Student: The target is a DUF5640 domain-containing protein from Zunongwangia.

Target sequence: MKKLFFCLGILLFFLTTSCNSDDGYDADPDLETRRKWLVNENEWKFSGLNFIDVNESDPAIIANLEQQLKNSLEQNVYIFNEDGTGSLIARQNRYAFNFKVSETEITLTGGIQDVWNGYDIDNGALTFFTKGESYISGKNLSYAVRLTYK

Starting minibinder: SEPKEFLKFITEKLDDASYFVDEAELAAAVFNPPELIFEIKEIIELAEELKELIEDFAEENPDDEEEAEFLMDMPENVEFQAKKFLKKLEQ

Predicted structure:
């Protein structure tokens, strides 16, 4: 009870500021917290994708593109350690890397070199954007996709 | 059935090839460059060979022609991705 009414004006201010009642999650957690969430998850596995844009409207062609993207992504496991090292497990192979978390990207260096732009992370879910090209049904497809890991 | 087993076998080969290209792009730094170039060229040749096998299969198995034509997208995309990666490796 007293904890809820620590100070009516200040408590209301802290509740609205720290919890952000209407969008208590619009202010991204600080980098230390985002990094902790990245490390806290035992293994990061591909969970899904959503196209942001693709230069094709035929659902069958888009489904084929999606399946081909999933075939590789589903077989990768990422691990991030507190000391700034990590691993990609790619079927039977294990690749070591170092990582950094910045305001706008997660960067992998070393045995794996990659940049995850526009990432969003909470405790148990990670998303980021990537772009690519594929050749499907006689067409060059260009796409932007949001990937989800859990 | 034997036609389904053939298509499954081809799909598995293409999946392995596709996966290797993607893995190698991520982990290129750990590969010996001449060996990686050789492996990617081998994958391009494999994709070309598998396209021919799928075409022959479709001629010989009319009942499965539509599935074979759909499957053709895989080797075409594998070849596309491998050639794009090879161009990067040979710069």
């Amino acid at each position: 009870m007293k904890k809820l009414f620590f100070c009516l004006g200040i408590l209301l201010f802290f509740l609205t500021t720290s919890c952000n009642s209407d969008d208590g999650y619009d202010a991204d957690p600080d980098l230390e917290t985002r990094r902790k969430w990245l490390v806290n998850e035992n293994e990061w596995k591909f969970s899904g994708l959503n196209f942001i844009d693709v230069n094709e409207s035929d659902p069958a062609i888009i489904a084929n593109l999606e399946q081909q993207l999933k075939n590789s992504l589903e077989q990768n496991v990422y691990i991030f350690n507190e000391d700034g090292t990590g691993s990609l497990i790619a079927r039977q192979n294990r690749y070591a890397f170092n990582f950094k978390v910045s305001e706008t990207e997660i960067t992998l260096t070393g045995g794996i070199q990659d940049v995850w732009n526009g990432y969003d992370i909470d405790n148990g879910a990670l998303t980021f954007f990537t772009k690519g090209e594929s050749y499907i049904s006689g067409k060059n497809l260009s796409y932007a996709v949001r990937l989800t890991y859990k | 059935s034997e036609p389904k087993e053939f298509l499954k076998f081809i799909t598995e080969k293409l999946d392995d090839a596709s996966y290797f290209v993607d893995e190698a792009e991520l982990a290129a730094a750990v590969f010996n460059p001449p060996e990686l170039i050789f492996e990617i060229k081998e994958i391009i040749e494999l994709a070309e060979e598998l396209k021919e096998l799928i075409e022959d299969f479709a001629e010989e198995n009319p009942d499965d022609e539509e599935e074979a034509e759909f499957l053709m997208d895989m080797p075409e995309n594998v070849e596309f991705q491998a050639k794009k990666f090879l161009k990067k490796l040979e710069q």

Tutor: The structures and binding effects we discuss all come from computed predictions, not from laboratory measurements.

Student: What does the replacement D15V in the binder's first helix do?

Tutor: Predicted affinity increases. D15 forms a salt bridge with target R91, whereas valine rests against target N71, and binder S18 gains a hydrogen bond to target S72. Binder D16 also pairs with R91 in the starting design, so a second acid may add little, while a small nonpolar group can cover nearby surface. This mutant becomes the reference.

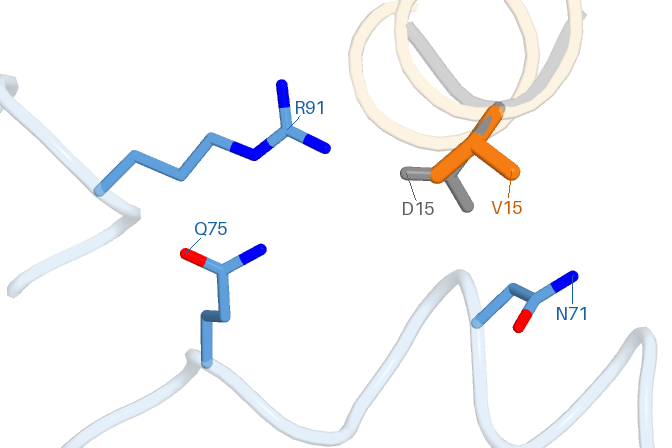
D15V beside target N71, Q75 and R91, with the old side chain in gray, the new one in orange and target residues in blue. Dashes in these pictures mark polar contacts in a single prediction; some don't hold up in repeat predictions, and the text doesn't count them.

Student: What about S18G, one turn along that helix?

Tutor: Predicted affinity decreases sharply, so S18 stays. Serine donates or accepts a hydrogen bond at target S72, and glycine makes no lasting contact. That bond need not be the cause, though. Glycine also removes the beta carbon and makes the backbone more flexible, which could loosen a helix that has to lie against the target.

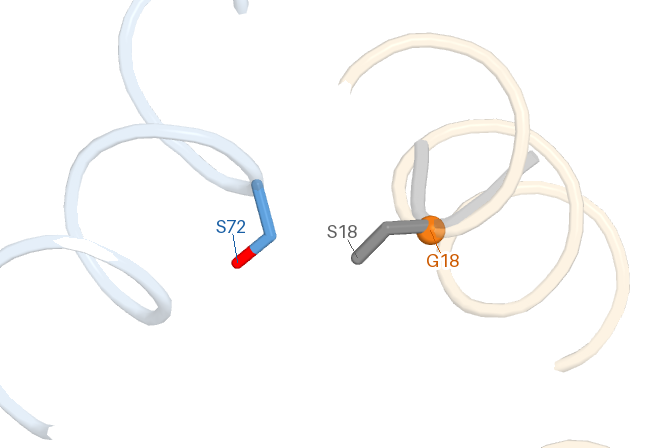
The S18G replacement next to target S72.

Student: And F80W, in the binder's third helix?

Tutor: Predicted affinity is essentially unchanged. Both rings lie against target E133, S134 and Y135, although binder E76 loses its contact with Y135 in the mutant. The patch seems to accept a larger aromatic group without rewarding it. The reference keeps F80.

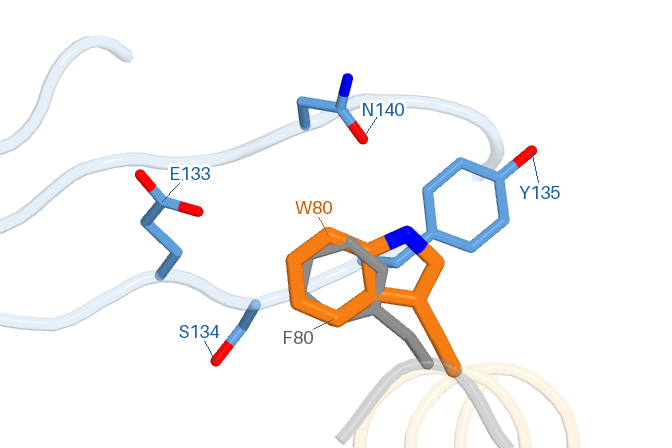
F80W shown with target E133, S134, Y135 and N140.

Student: How does Y19R in the first helix fare?

Tutor: It is expected neither to help nor to hurt. Tyrosine touches target S72, Q75, N76, A90 and R91, and hydrogen-bonds to N76. Arginine keeps the contacts with S72, Q75 and R91, forms a salt bridge with target E74, and hydrogen-bonds to Q75 and the backbone of N71. Binder E23 also gains a salt bridge with R91. The new polar contacts may only offset the cost of shedding water and immobilizing a long side chain. The replacement is not kept.

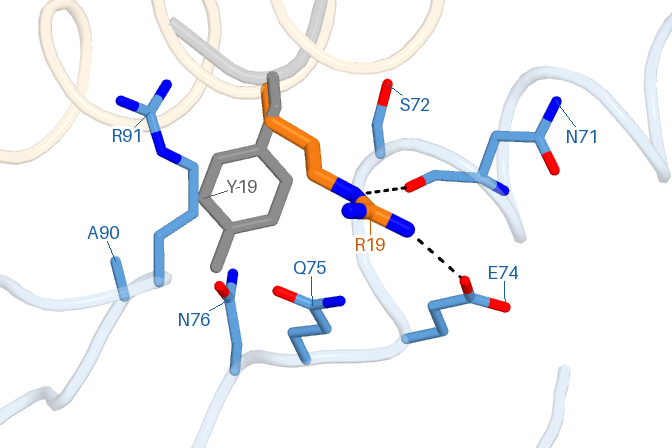
Y19R among target N71, S72, E74, Q75, N76, A90 and R91.

Student: What happens with D73N in the third helix?

Tutor: It is expected to hurt badly. Aspartate hydrogen-bonds to target N64 and to both the side chain and backbone of S137, while resting on I136. Asparagine retains the S137 bonds and the I136 contact but merely touches N64. New hydrogen bonds run from the binder's backbone at positions 73 and 70 to target Q68 and N64, respectively. So modest a rearrangement does not clearly explain so large a drop. Perhaps the site prefers a charged group with two accepting oxygens to a neutral amide. D73 stays.

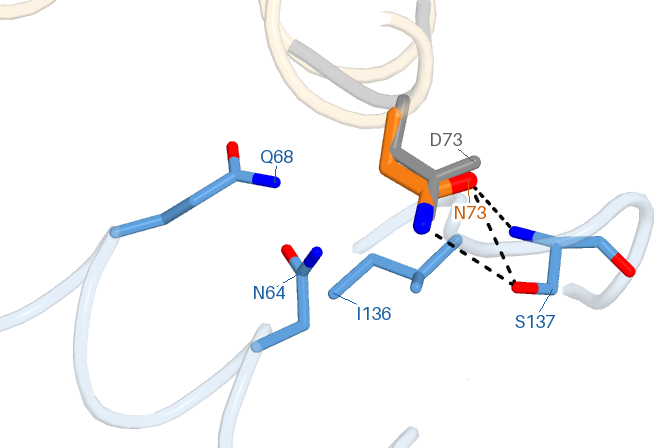
D73N with target N64, Q68, I136 and S137.

Student: What is the effect of V30P, toward the end of the first helix?

Tutor: There is a large decrease in predicted affinity. Valine sits against target Y95 and G111, while proline holds no steady contact. Elsewhere, binder S18 and Y19 lose their hydrogen bonds to target S72 and N76. Binder Y19 now bonds to the backbone of target Q75, and binder L26 and F80 reach target I112 and N140. Proline lacks the backbone NH that a helix uses, so it may distort this segment and shift the whole fit. The reference retains valine.

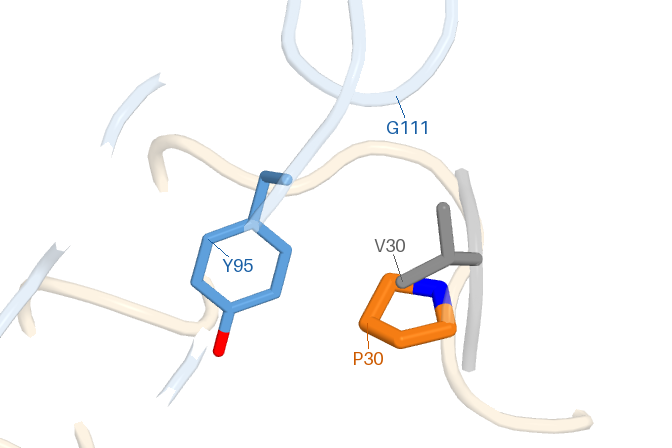
The V30P replacement beside target Y95 and G111.

Student: And its neighbor, with A29F?

Tutor: Predicted affinity decreases steeply, and the mutant is set aside. Alanine and phenylalanine both just graze target G110 and Q113, so the contacts do not explain the result. The bulky ring might be hard to accommodate beside this target loop or within the binder's own fold.

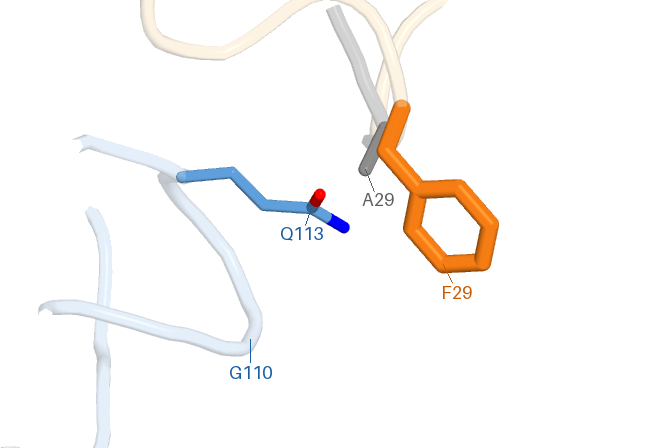
A29F near target G110 and Q113.

Student: How about L26F, also in the first helix?

Tutor: This is expected to hurt a great deal. L26 touches target D114, and its backbone hydrogen-bonds to the backbone of target Q113. With phenylalanine, the binder cannot be placed reliably, so no new contacts can be trusted. A backbone bond requires close approach, and a rigid, wider side chain plausibly obstructs it. We keep leucine.

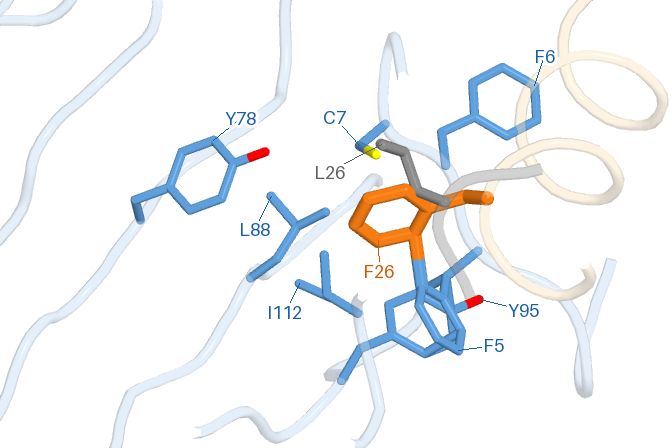
L26F shown with target F5, F6, C7, Y78, L88, Y95 and I112.

Student: What does F80I do in the third helix?

Tutor: Predicted affinity decreases greatly. Phenylalanine covers target E133, S134 and Y135, but the isoleucine mutant has no dependable binding position. Since tryptophan is tolerated, the patch probably needs a broad, flat ring, which a shorter, branched side chain cannot supply. F80 remains.

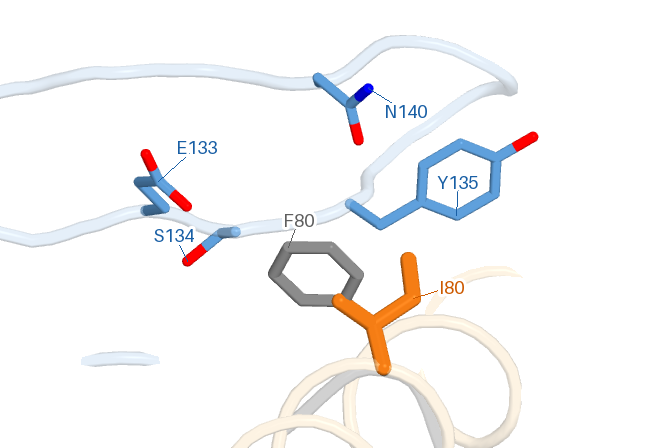
F80I laid onto the earlier design's pose, with target E133, S134, Y135 and N140.

Student: And N77V, a turn earlier in that helix?

Tutor: A large decrease in predicted affinity rules it out. Asparagine hydrogen-bonds to target Q68 and the backbone of Y135, and nestles among those two residues, S134 and I136. How the valine mutant would dock is uncertain. Its side chain can make neither bond, which may leave polar target groups covered but without partners.

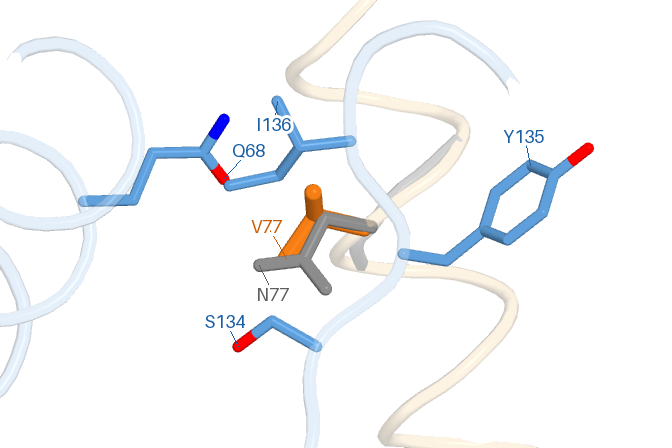
N77V overlaid on the earlier design's pose, beside target Q68, S134, Y135 and I136.

Student: What about N77L at the same position?

Tutor: Leucine is also expected to hurt severely, and again no trustworthy arrangement emerges. It is closer to asparagine in shape and suits helices better than valine, yet it too cannot bond to target Q68 or the Y135 backbone. Together, the two mutants suggest that the amide's polar links are what matter. The reference keeps N77.

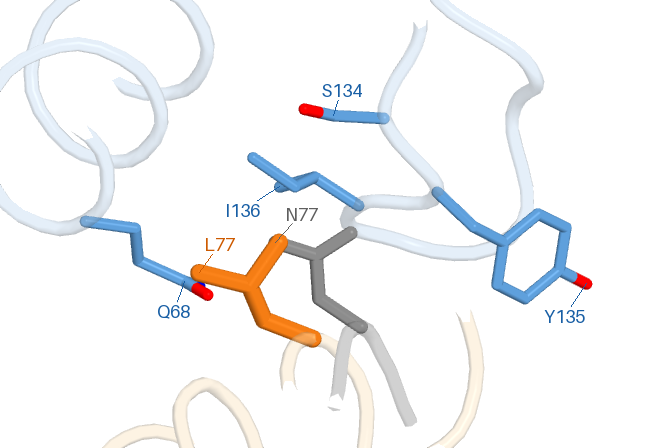
N77L placed on the earlier design's pose, with target Q68, S134, Y135 and I136.

Student: Back in the first helix, what comes of E23Q?

Tutor: Predicted affinity holds about steady. Glutamate and glutamine both lie against target A90 and Y95 and hydrogen-bond to N93 and Y95. Reach and hydrogen bonding therefore appear more important than charge here, unlike at binder position 73, where a similar switch from acid to amide is costly in the predictions. E23 stays.

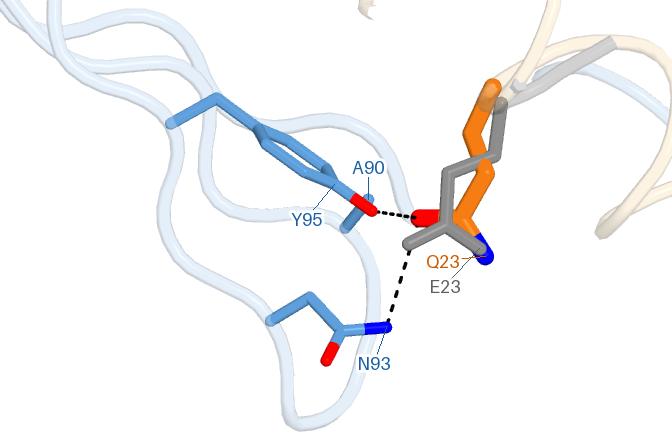
E23Q with target A90, N93 and Y95.

Student: How does Y19A compare with the reference?

Tutor: It is expected to help. Alanine touches only target R91, giving up tyrosine's contacts with S72, Q75, N76 and A90, including the N76 hydrogen bond. Its neighbors adjust: binder V15 now touches R91, binder D16 hydrogen-bonds to target Q92, and binder E23 bonds to the R91 backbone while losing a bond to target N93. A small, helix-favoring residue may let the helix settle better against this loop, an opportunity that the long arginine would not offer. This mutant, carrying D15V and Y19A, becomes the reference.

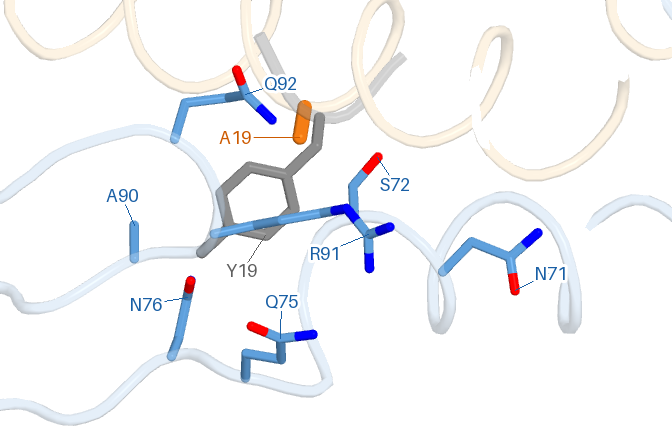
Y19A among target N71, S72, Q75, N76, A90, R91 and Q92.

Student: On that reference, what does S18A do?

Tutor: Predicted affinity hardly moves. Serine's hydrogen bond to target S72 disappears, and alanine only brushes that residue. The bond thus looks dispensable, at least with A19 present. This supports the inference that glycine's trouble lies in its flexibility or missing beta carbon. S18 is retained.

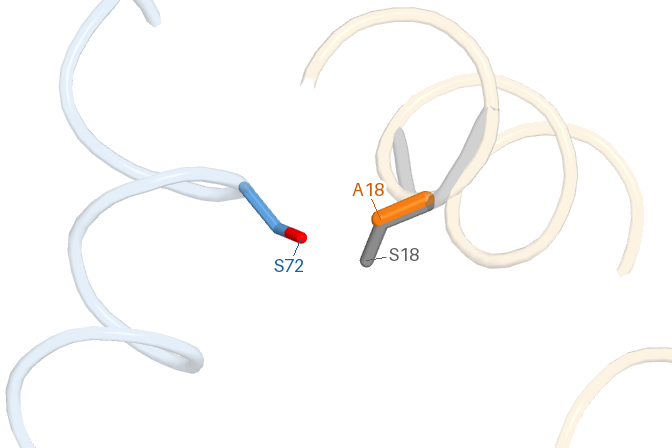
The S18A replacement next to target S72.

Student: And F80W, now combined with Y19A?

Tutor: Once more, predicted affinity stays about level. Tryptophan covers target E133, S134 and Y135 just as phenylalanine does, so either ring appears to serve in both backgrounds. The reference keeps F80.

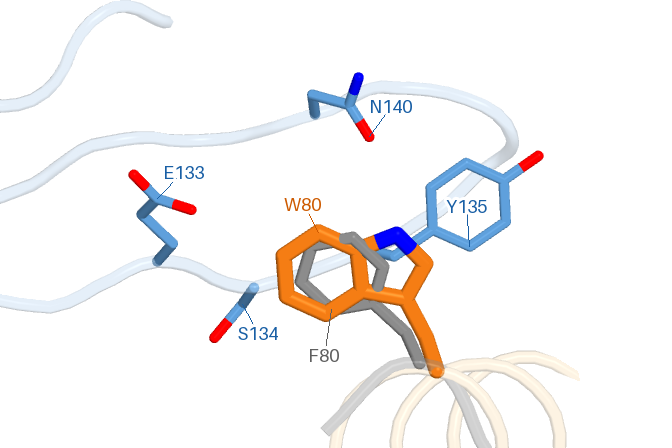
F80W beside target E133, S134, Y135 and N140.

Student: Which design is best overall?

Tutor: The one with D15V and Y19A. Its predicted affinity is higher than the starting design's, and its interface is modelled with confidence.

Final sequence: SEPKEFLKFITEKLVDASAFVDEAELAAAVFNPPELIFEIKEIIELAEELKELIEDFAEENPDDEEEAEFLMDMPENVEFQAKKFLKKLEQ

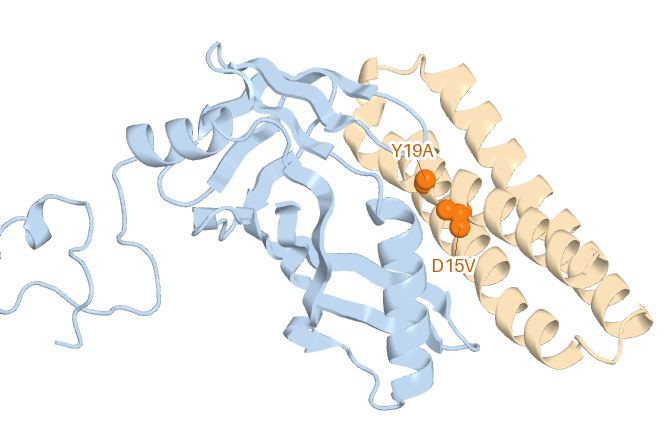
The whole final complex, with the target in pale blue, the binder in pale orange and the side chains that differ from the start as orange spheres.

Student: So what does this target want from a binder?

Tutor: The predictions favor two helices with well-matched side chains. On the first, they favor small nonpolar residues at 15 and 19 near target R91, serine or alanine at 18, and glutamate or glutamine at 23 to bond with target Y95. L26 lies beside target Q113 and D114, V30 rests on target Y95 and G111, and position 29 does better small.

On the third helix, they favor aspartate at 73 for target N64 and S137, asparagine at 77 for target Q68 and the Y135 backbone, and an aromatic ring at 80 over target E133 to Y135. Binder D16, D22, Q81 and K84 add polar contacts with target R91, S72, S134 and E133, respectively, though no mutant tests their importance.

The predictions argue against glycine at 18, proline at 30, phenylalanine at 26 or 29, a neutral amide at 73, nonpolar side chains at 77, and isoleucine in place of the ring at 80.